# Substitutions in an antibody Fv directed at a 4Fe-4S ferredoxin domain

The starting design was a 236-residue antibody Fv, modelled across helices, loops and the C-terminal strand of a 4Fe-4S ferredoxin iron-sulfur binding domain protein.

Target: MSHVVIDKDKCKACYLCISECPKKLLKISSETNSLGNHTVVFEDPDNECLGCAMCALRCPDLAITEVYKG

Starting design: VH: EVQLVESGGGVVQPGGSLRLSCAASGFTFSDYGMHWVRQAPGKGLEWVSVISFSSYYTYYADSVKGRFSISRDDSKNSLYLQMNSLRTEDTALYYCAKEGDSGPDGRINLSLAMGVWGQGTTVTVSS VL: QSVLTQPPSASGTPGQRVTISCSGSSSNIGRYGVNWYQQLPGTAPKLLIYSNNKRPSGVPDRFSGSKSGTSASLAISGLQSEDEADYYCAALDTSLQTVFGGGTKLTVL

Predicted starting complex, target first:
Amino acid sequence: MSHVVIDKDKCKACYLCISECPKKLLKISSETNSLGNHTVVFEDPDNECLGCAMCALRCPDLAITEVYKG
Amino acid sequence: EVQLVESGGGVVQPGGSLRLSCAASGFTFSDYGMHWVRQAPGKGLEWVSVISFSSYYTYYADSVKGRFSISRDDSKNSLYLQMNSLRTEDTALYYCAKEGDSGPDGRINLSLAMGVWGQGTTVTVSS
Amino acid sequence: QSVLTQPPSASGTPGQRVTISCSGSSSNIGRYGVNWYQQLPGTAPKLLIYSNNKRPSGVPDRFSGSKSGTSASLAISGLQSEDEADYYCAALDTSLQTVFGGGTKLTVL
Repeated sequence: MSHVVIDKDKCKACYLCISECPKKLLKISSETNSLGNHTVVFEDPDNECLGCAMCALRCPDLAITEVYKG
Repeated sequence: EVQLVESGGGVVQPGGSLRLSCAASGFTFSDYGMHWVRQAPGKGLEWVSVISFSSYYTYYADSVKGRFSISRDDSKNSLYLQMNSLRTEDTALYYCAKEGDSGPDGRINLSLAMGVWGQGTTVTVSS
Repeated sequence: QSVLTQPPSASGTPGQRVTISCSGSSSNIGRYGVNWYQQLPGTAPKLLIYSNNKRPSGVPDRFSGSKSGTSASLAISGLQSEDEADYYCAALDTSLQTVFGGGTKLTVL
């Protein structure tokens, strides 16, 4: 299954990755990380992720550390 | 046995148009991003354009933006480059290239290296 | 406006080790790493190194790569006459375009 891995402690809540996902699979979390930021989480209950990697490539803090294409 | 074969090159006057094609075989074309790269005679490589595997994303070198259009037809295993408003500086050998495979666990290499290249098709823009 | 800088030429004798440098920036090599391509005379480029230091299947282990900050290096040990070629570094940049270095012509003396 295609998915991404997010290092929540690198996320600085710029949210650019949310706009980059064509399937809208990245959401703002209600919880905060160790920096005090509301991090991004990956939610894909219907297995819609394309494995395109655009969210990872656009993240200025490189918080999306791995992309898997299944 | 992965093969990429470019065609559609030729001689054209400045301001003219050409459409390049790249026929792909030996892999599942729809799974891979595809690139065009050019090389002017006696010069180095210049990246031209990319289209993602889903066609959601296209990017162009600044030198060709607004004049060139990349597209793909996955049903024909074919990549295209429409070149309009051609200039003498567009004279080059044009290669198509396939992005590399995923690792065995499906992990994508985020460097987006171009793992397989065609032989190129020559475009000459001269009056 | 990131430009990858390579020396225009390099040389060595058979059996020696040669290095080819590639200088980039935090917006390209520093962020996305580097790939290396070999272009033998009259042929299409071939992927030689990807993700800084990884070799595709079929590339001998005498080819190696490294990255330090915003700079990269390709090393060729046990130099052979067949290694005479042009070598290009390449990287993604923050606009998600690929940029190439100017190329290094390697001569085997």

All structures and binding outcomes were computed predictions, not measurements. Binder residues carry the prefix VH or VL and are numbered sequentially along each chain.

CDR-H3 lay along the target's terminal strand, with backbone hydrogen bonds from VH G106 to target K69 and from VH I108 to target V67. CDR-H2 covered target P22, L50, C52 and M54 with aromatic side chains. VH L110, VL Y32, VL L92 and VL L96 surrounded target L57, while VL R31 hydrogen-bonded to the backbone of target C59 and P60.

(1) VH Y57→S with VH L112→S was a predicted regression from the starting design, the first baseline. The tyrosine had hydrogen-bonded to the backbone of target E20 and rested on target C52 and M54, while the leucine had grazed target L57. The variant could not be placed reliably. Two small polar residues probably left too little nonpolar cover, though their effects were not separated.

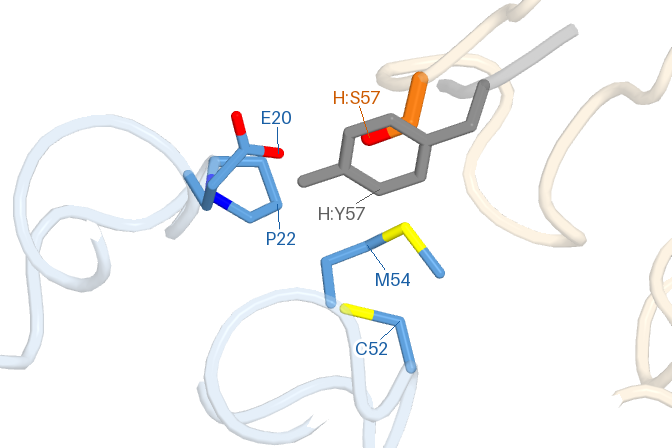
VH Y57→S near target E20, P22, C52 and M54, with the old side chain gray, the new one orange and target residues blue. In every panel, a dashed line is a polar contact in that particular model; a bond that most other predictions lack is treated as absent in the text.

(2) Against the baseline, VH L110→D with VL Y32→R likely lost on predicted binding. Both original residues had pressed against target L57, and the tyrosine had also hydrogen-bonded to its backbone. No dependable pose emerged, plausibly because charged groups are costly to bury beside a leucine.

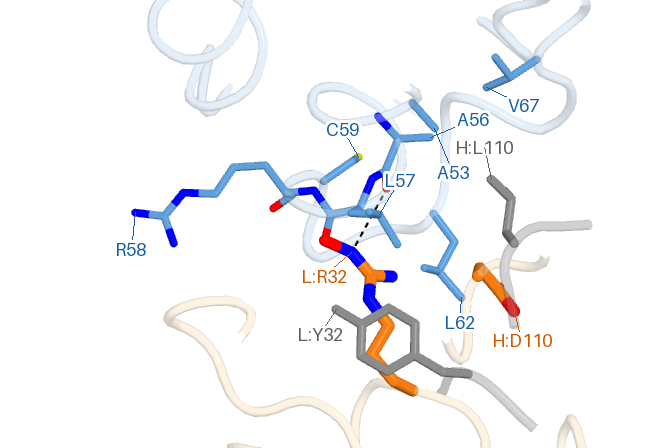
VL Y32→R and VH L110→D near target A56, L57, L62 and V67.

(3) VH S30→D, VH F53→L and VH I108→V together gave stronger predicted binding than the baseline. Position 30 in CDR-H1 made no lasting contact with either side chain. The leucine in CDR-H2 still met target L50 and C52 but gave up target G51 and K69, and VH Y57 lost target C52. The valine preserved the backbone bond to target V67 and the packing against target V67 and K69. Smaller side chains may have eased the fit, but the contacts did not explain the gain. All three were carried forward.

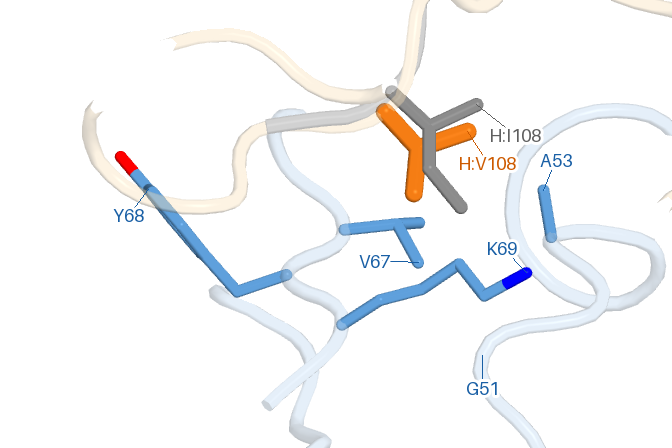
VH I108→V near target A53, V67, Y68 and K69.

(4) Once VH V108→Y was introduced, the Fv was predicted to be a far weaker binder. The valine had sat against target V67 and K69 where the two backbones paired, whereas the tyrosine variant had no trustworthy placement. A rigid ring was probably hard to accommodate so close to the strand, and valine stayed.

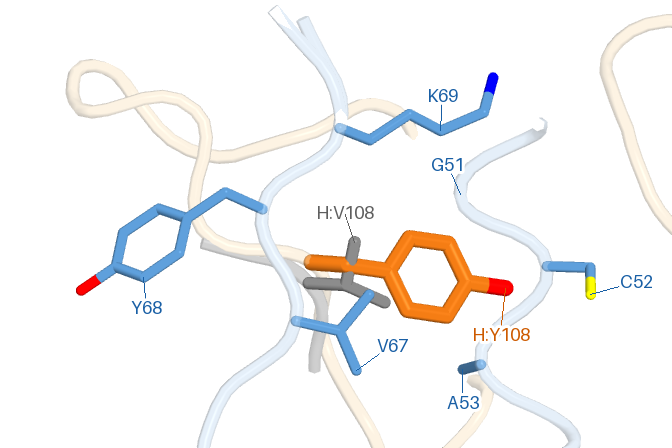
VH V108→Y near target G51, C52, A53, V67 and K69.

(5) VH Y32→W matched the baseline in the predictions. This CDR-H1 tyrosine had only brushed target K69, and the larger indole packed against it. The added contact brought no evident benefit, so the substitution was not kept.

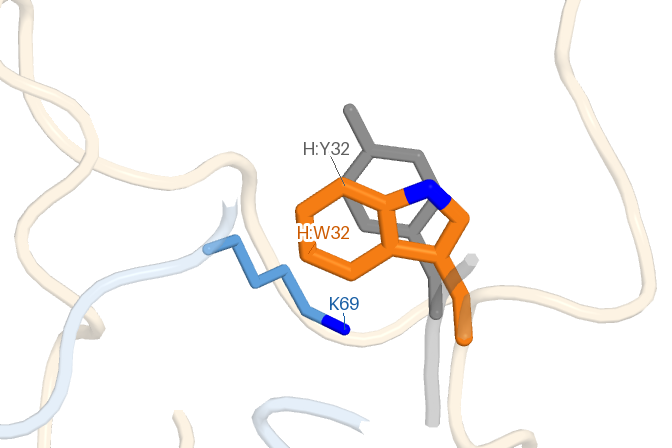
VH Y32→W beside target K69.

(6) VH S102→P was a predicted improvement on the baseline. The CDR-H3 serine had scarcely reached target K69; the proline packed against it, as VH D31 now did too. Proline may have stiffened the loop while offering a nonpolar surface to the lysine's aliphatic stem. It joined the baseline.

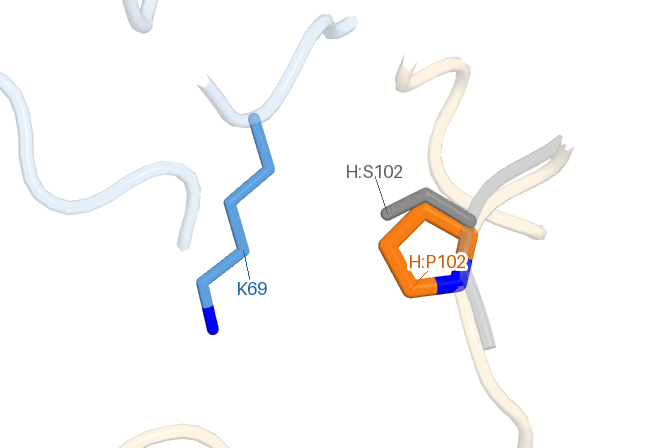
VH S102→P beside target K69.

(7) Against that baseline, VH G100→L with VH G103→A likely won on predicted binding. Neither position held a steady target contact before or after, and VH D31 lost its packing on target K69. Any benefit was presumably indirect: replacing glycines restricts a backbone and could have favored the bound shape of CDR-H3. Both substitutions were carried forward.

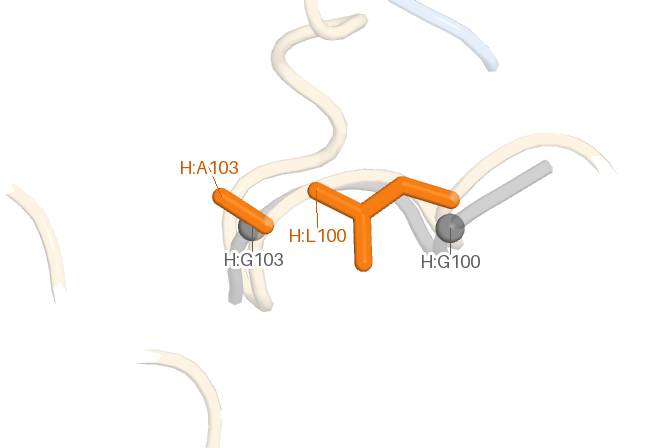
VH G100→L and VH G103→A, with no target residue near enough to be drawn.

(8) VH Y57→F with VL Y32→W was computed to be about equivalent to the baseline. Each tyrosine gave up a hydrogen bond to the target backbone, at E20 and L57 respectively. The phenylalanine kept target M54 and added target P22, while the tryptophan spread over target A56, L57 and L62. Broader packing may have offset the lost bonds. Neither was kept.

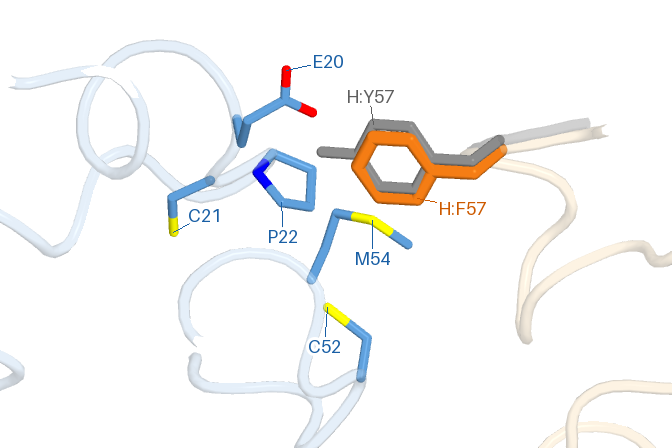
VH Y57→F near target E20, P22, C52 and M54.

(9) With VH D105→T, VH V108→I and VH L110→V in place, the Fv was expected to bind far more weakly. The original residues had, in order, skimmed target Y68, paired with target V67, and bridged target A56, L57 and V67. No reliable pose was found. Isoleucine had been accommodated at VH 108 in the starting design, which cast suspicion on the other two changes without isolating either.

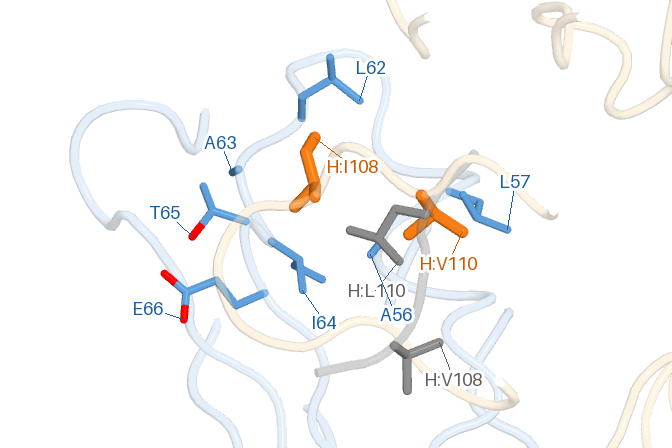
VH V108→I and VH L110→V, laid onto the earlier design's pose, near target A56, L57, T65 and E66.

(10) VH V108→Y, now tried in the altered CDR-H3, underperformed the baseline in the predictions. The tyrosine kept the backbone bond and packing with target V67 but exchanged target K69 for target A53. VH E99 gained a salt bridge to target K69, while VL L92 lost target L57. The ring apparently shifted the interface at a cost the salt bridge did not repay.

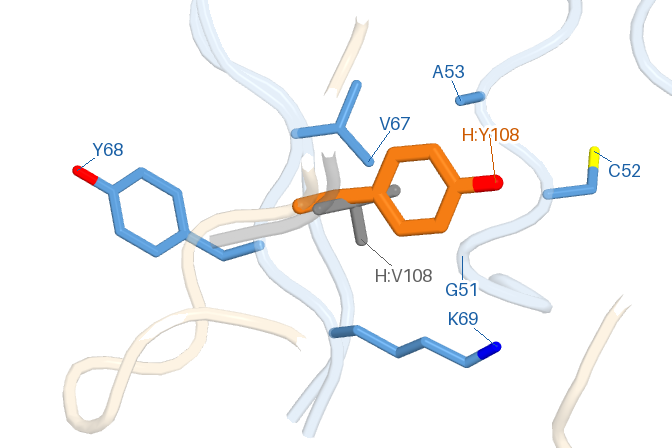
VH V108→Y near target A53, V67, Y68 and K69.

(11) VL L96→I brought essentially no predicted change from the baseline. Both isomers lay against target L57 and R58, suggesting that this CDR-L3 site tolerated a change in branching. Leucine was retained.

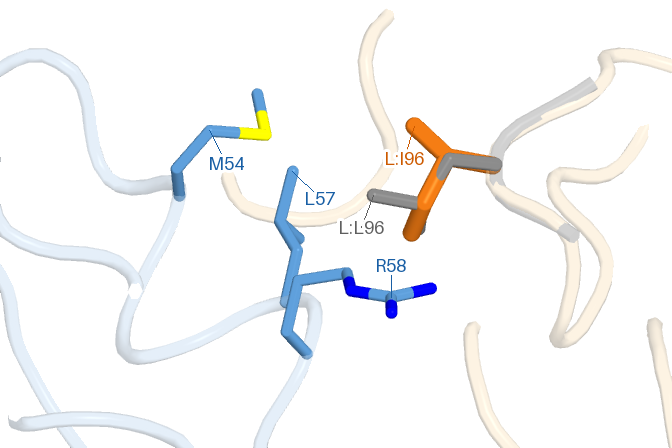
VL L96→I near target M54, L57 and R58.

(12) Against the baseline, VH P102→E likely tied on predicted binding. Glutamate lay against target K69 as proline had, with no salt bridge despite the opposite charges. Contact with the lysine may therefore have mattered more than proline's rigidity. Proline stayed.

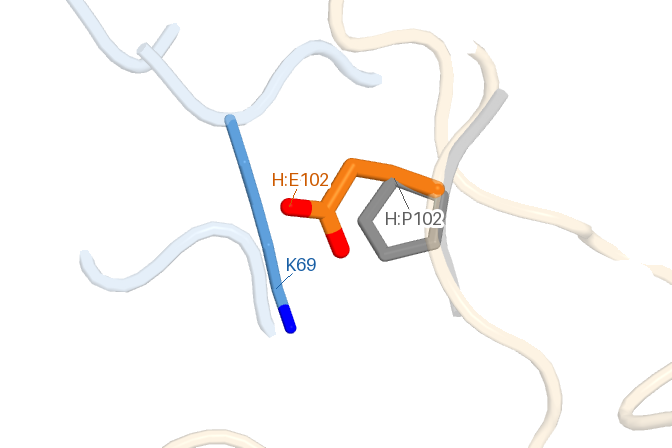
VH P102→E beside target K69.

(13) VH Y57→F, VH V108→M and VL T94→Y together were modelled as roughly equivalent to the baseline. The phenylalanine again traded the bond to target E20 for contact with target P22, and the flexible methionine preserved the valine's contacts. Where the threonine had made no steady contact, the tyrosine bonded to the backbone of target R58 and leaned on target P60. However, VH L110 lost target A56 and VL L96 lost target L57. Gains and losses may have cancelled, and the set was not adopted.

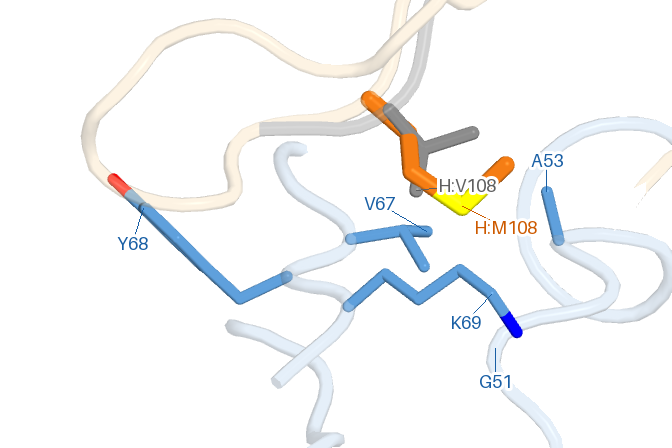
VH V108→M near target A53, V67, Y68 and K69.

(14) Once VH P102→Y, VH G106→P and VL L92→I were introduced, predicted binding became far weaker. The two VH positions had held target K69 through packing and a backbone hydrogen bond, and the leucine had met target L57. The variant could not be positioned with confidence. Proline at VH 106 was a plausible cause, since it lacks an amide hydrogen and cannot adopt many glycine conformations, but it was not tested alone.

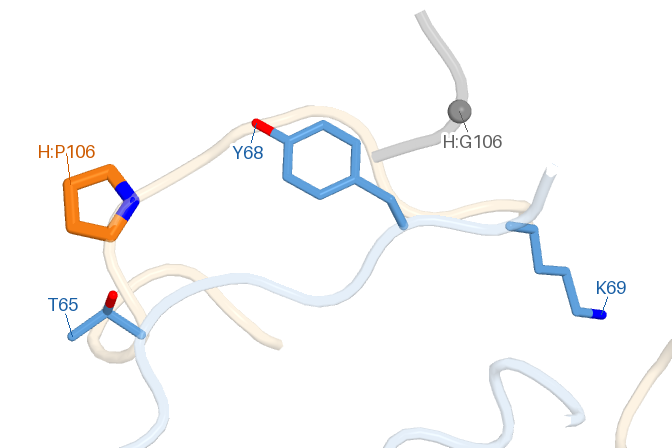
VH G106→P, laid onto the earlier design's pose, near target T65, Y68 and K69.

(15) VH Y57→V, VH L110→I and VL L96→F were predicted to underperform the baseline by a wide margin. The valine kept target M54, now also touched by VH S52, but lost the bond to target E20. The phenylalanine retained target L57 and R58. The isoleucine held target A56 and V67 but released target L57, with which VL Y32 also lost both its bond and its packing. A loosened enclosure around that leucine probably contributed to the decline.

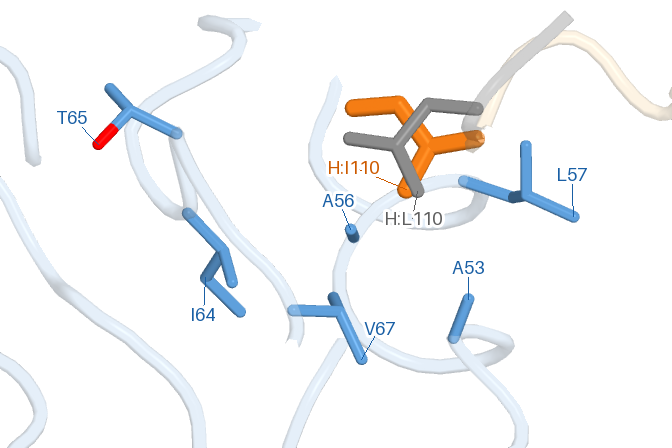
VH L110→I near target A53, A56, L57 and V67.

(16) VH D105→V was a large predicted regression from the baseline. Both side chains only grazed target Y68, so the contacts offered no explanation. The aspartate may have supported the loop's turn or its solvation in a way that a nonpolar, β-branched residue could not.

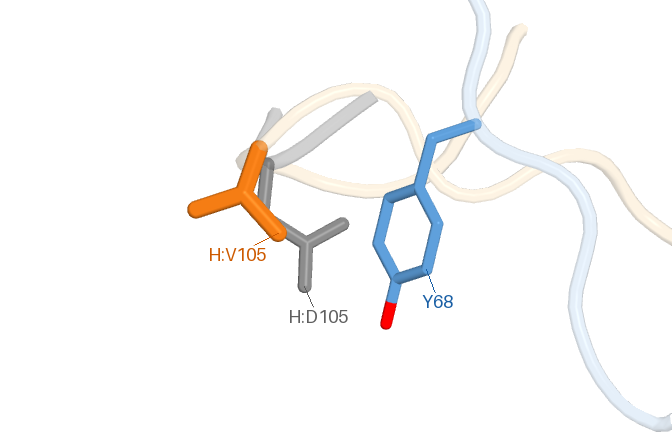
VH D105→V beside target Y68.

The best design was variant 7, carrying S30→D, F53→L, G100→L, S102→P, G103→A and I108→V, all in VH. It was predicted to bind far better than the starting design, with moderate confidence in its modelled interface.

Final design: VH: EVQLVESGGGVVQPGGSLRLSCAASGFTFDDYGMHWVRQAPGKGLEWVSVISLSSYYTYYADSVKGRFSISRDDSKNSLYLQMNSLRTEDTALYYCAKELDPAPDGRVNLSLAMGVWGQGTTVTVSS VL: QSVLTQPPSASGTPGQRVTISCSGSSSNIGRYGVNWYQQLPGTAPKLLIYSNNKRPSGVPDRFSGSKSGTSASLAISGLQSEDEADYYCAALDTSLQTVFGGGTKLTVL

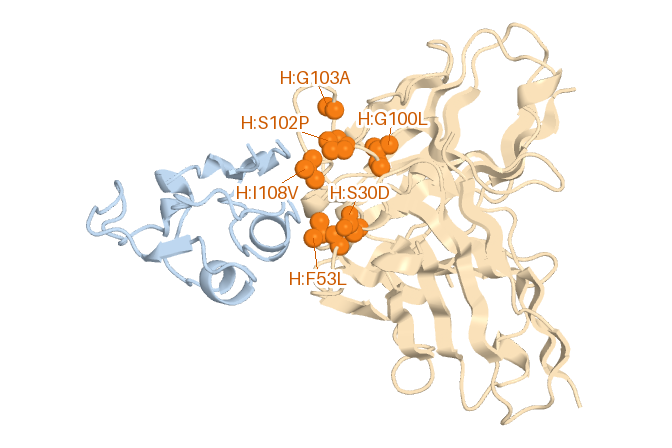
The final complex, with the target pale blue, the binder pale orange and side chains that differ from the start as orange spheres.

The predictions favored a binder that engaged three parts of this target. Along the terminal strand, they favored backbone pairing through VH G106 and a nonaromatic hydrophobic residue such as valine at VH 108, with proline or glutamate at VH 102 against target K69. Around target L57, they favored leucines at VH 110, VH 112 and VL 92, leucine or isoleucine at VL 96, and an aromatic residue at VL 32, with VL R31 bonding to the neighboring target loop. Over target P22, L50, C52 and M54, the preferred surface combined VH L53 with aromatic residues at VH 56, 57 and 59.

The predictions also favored keeping VH D105 and replacing the glycines at VH 100 and 103 as a pair, although these positions made little or no contact. They disfavored tyrosine at VH 108 and valine at VH 105. On the less direct evidence of combined substitutions, they also disfavored charges beside target L57, small residues at VH 57, β-branching at VH 110 and proline at VH 106.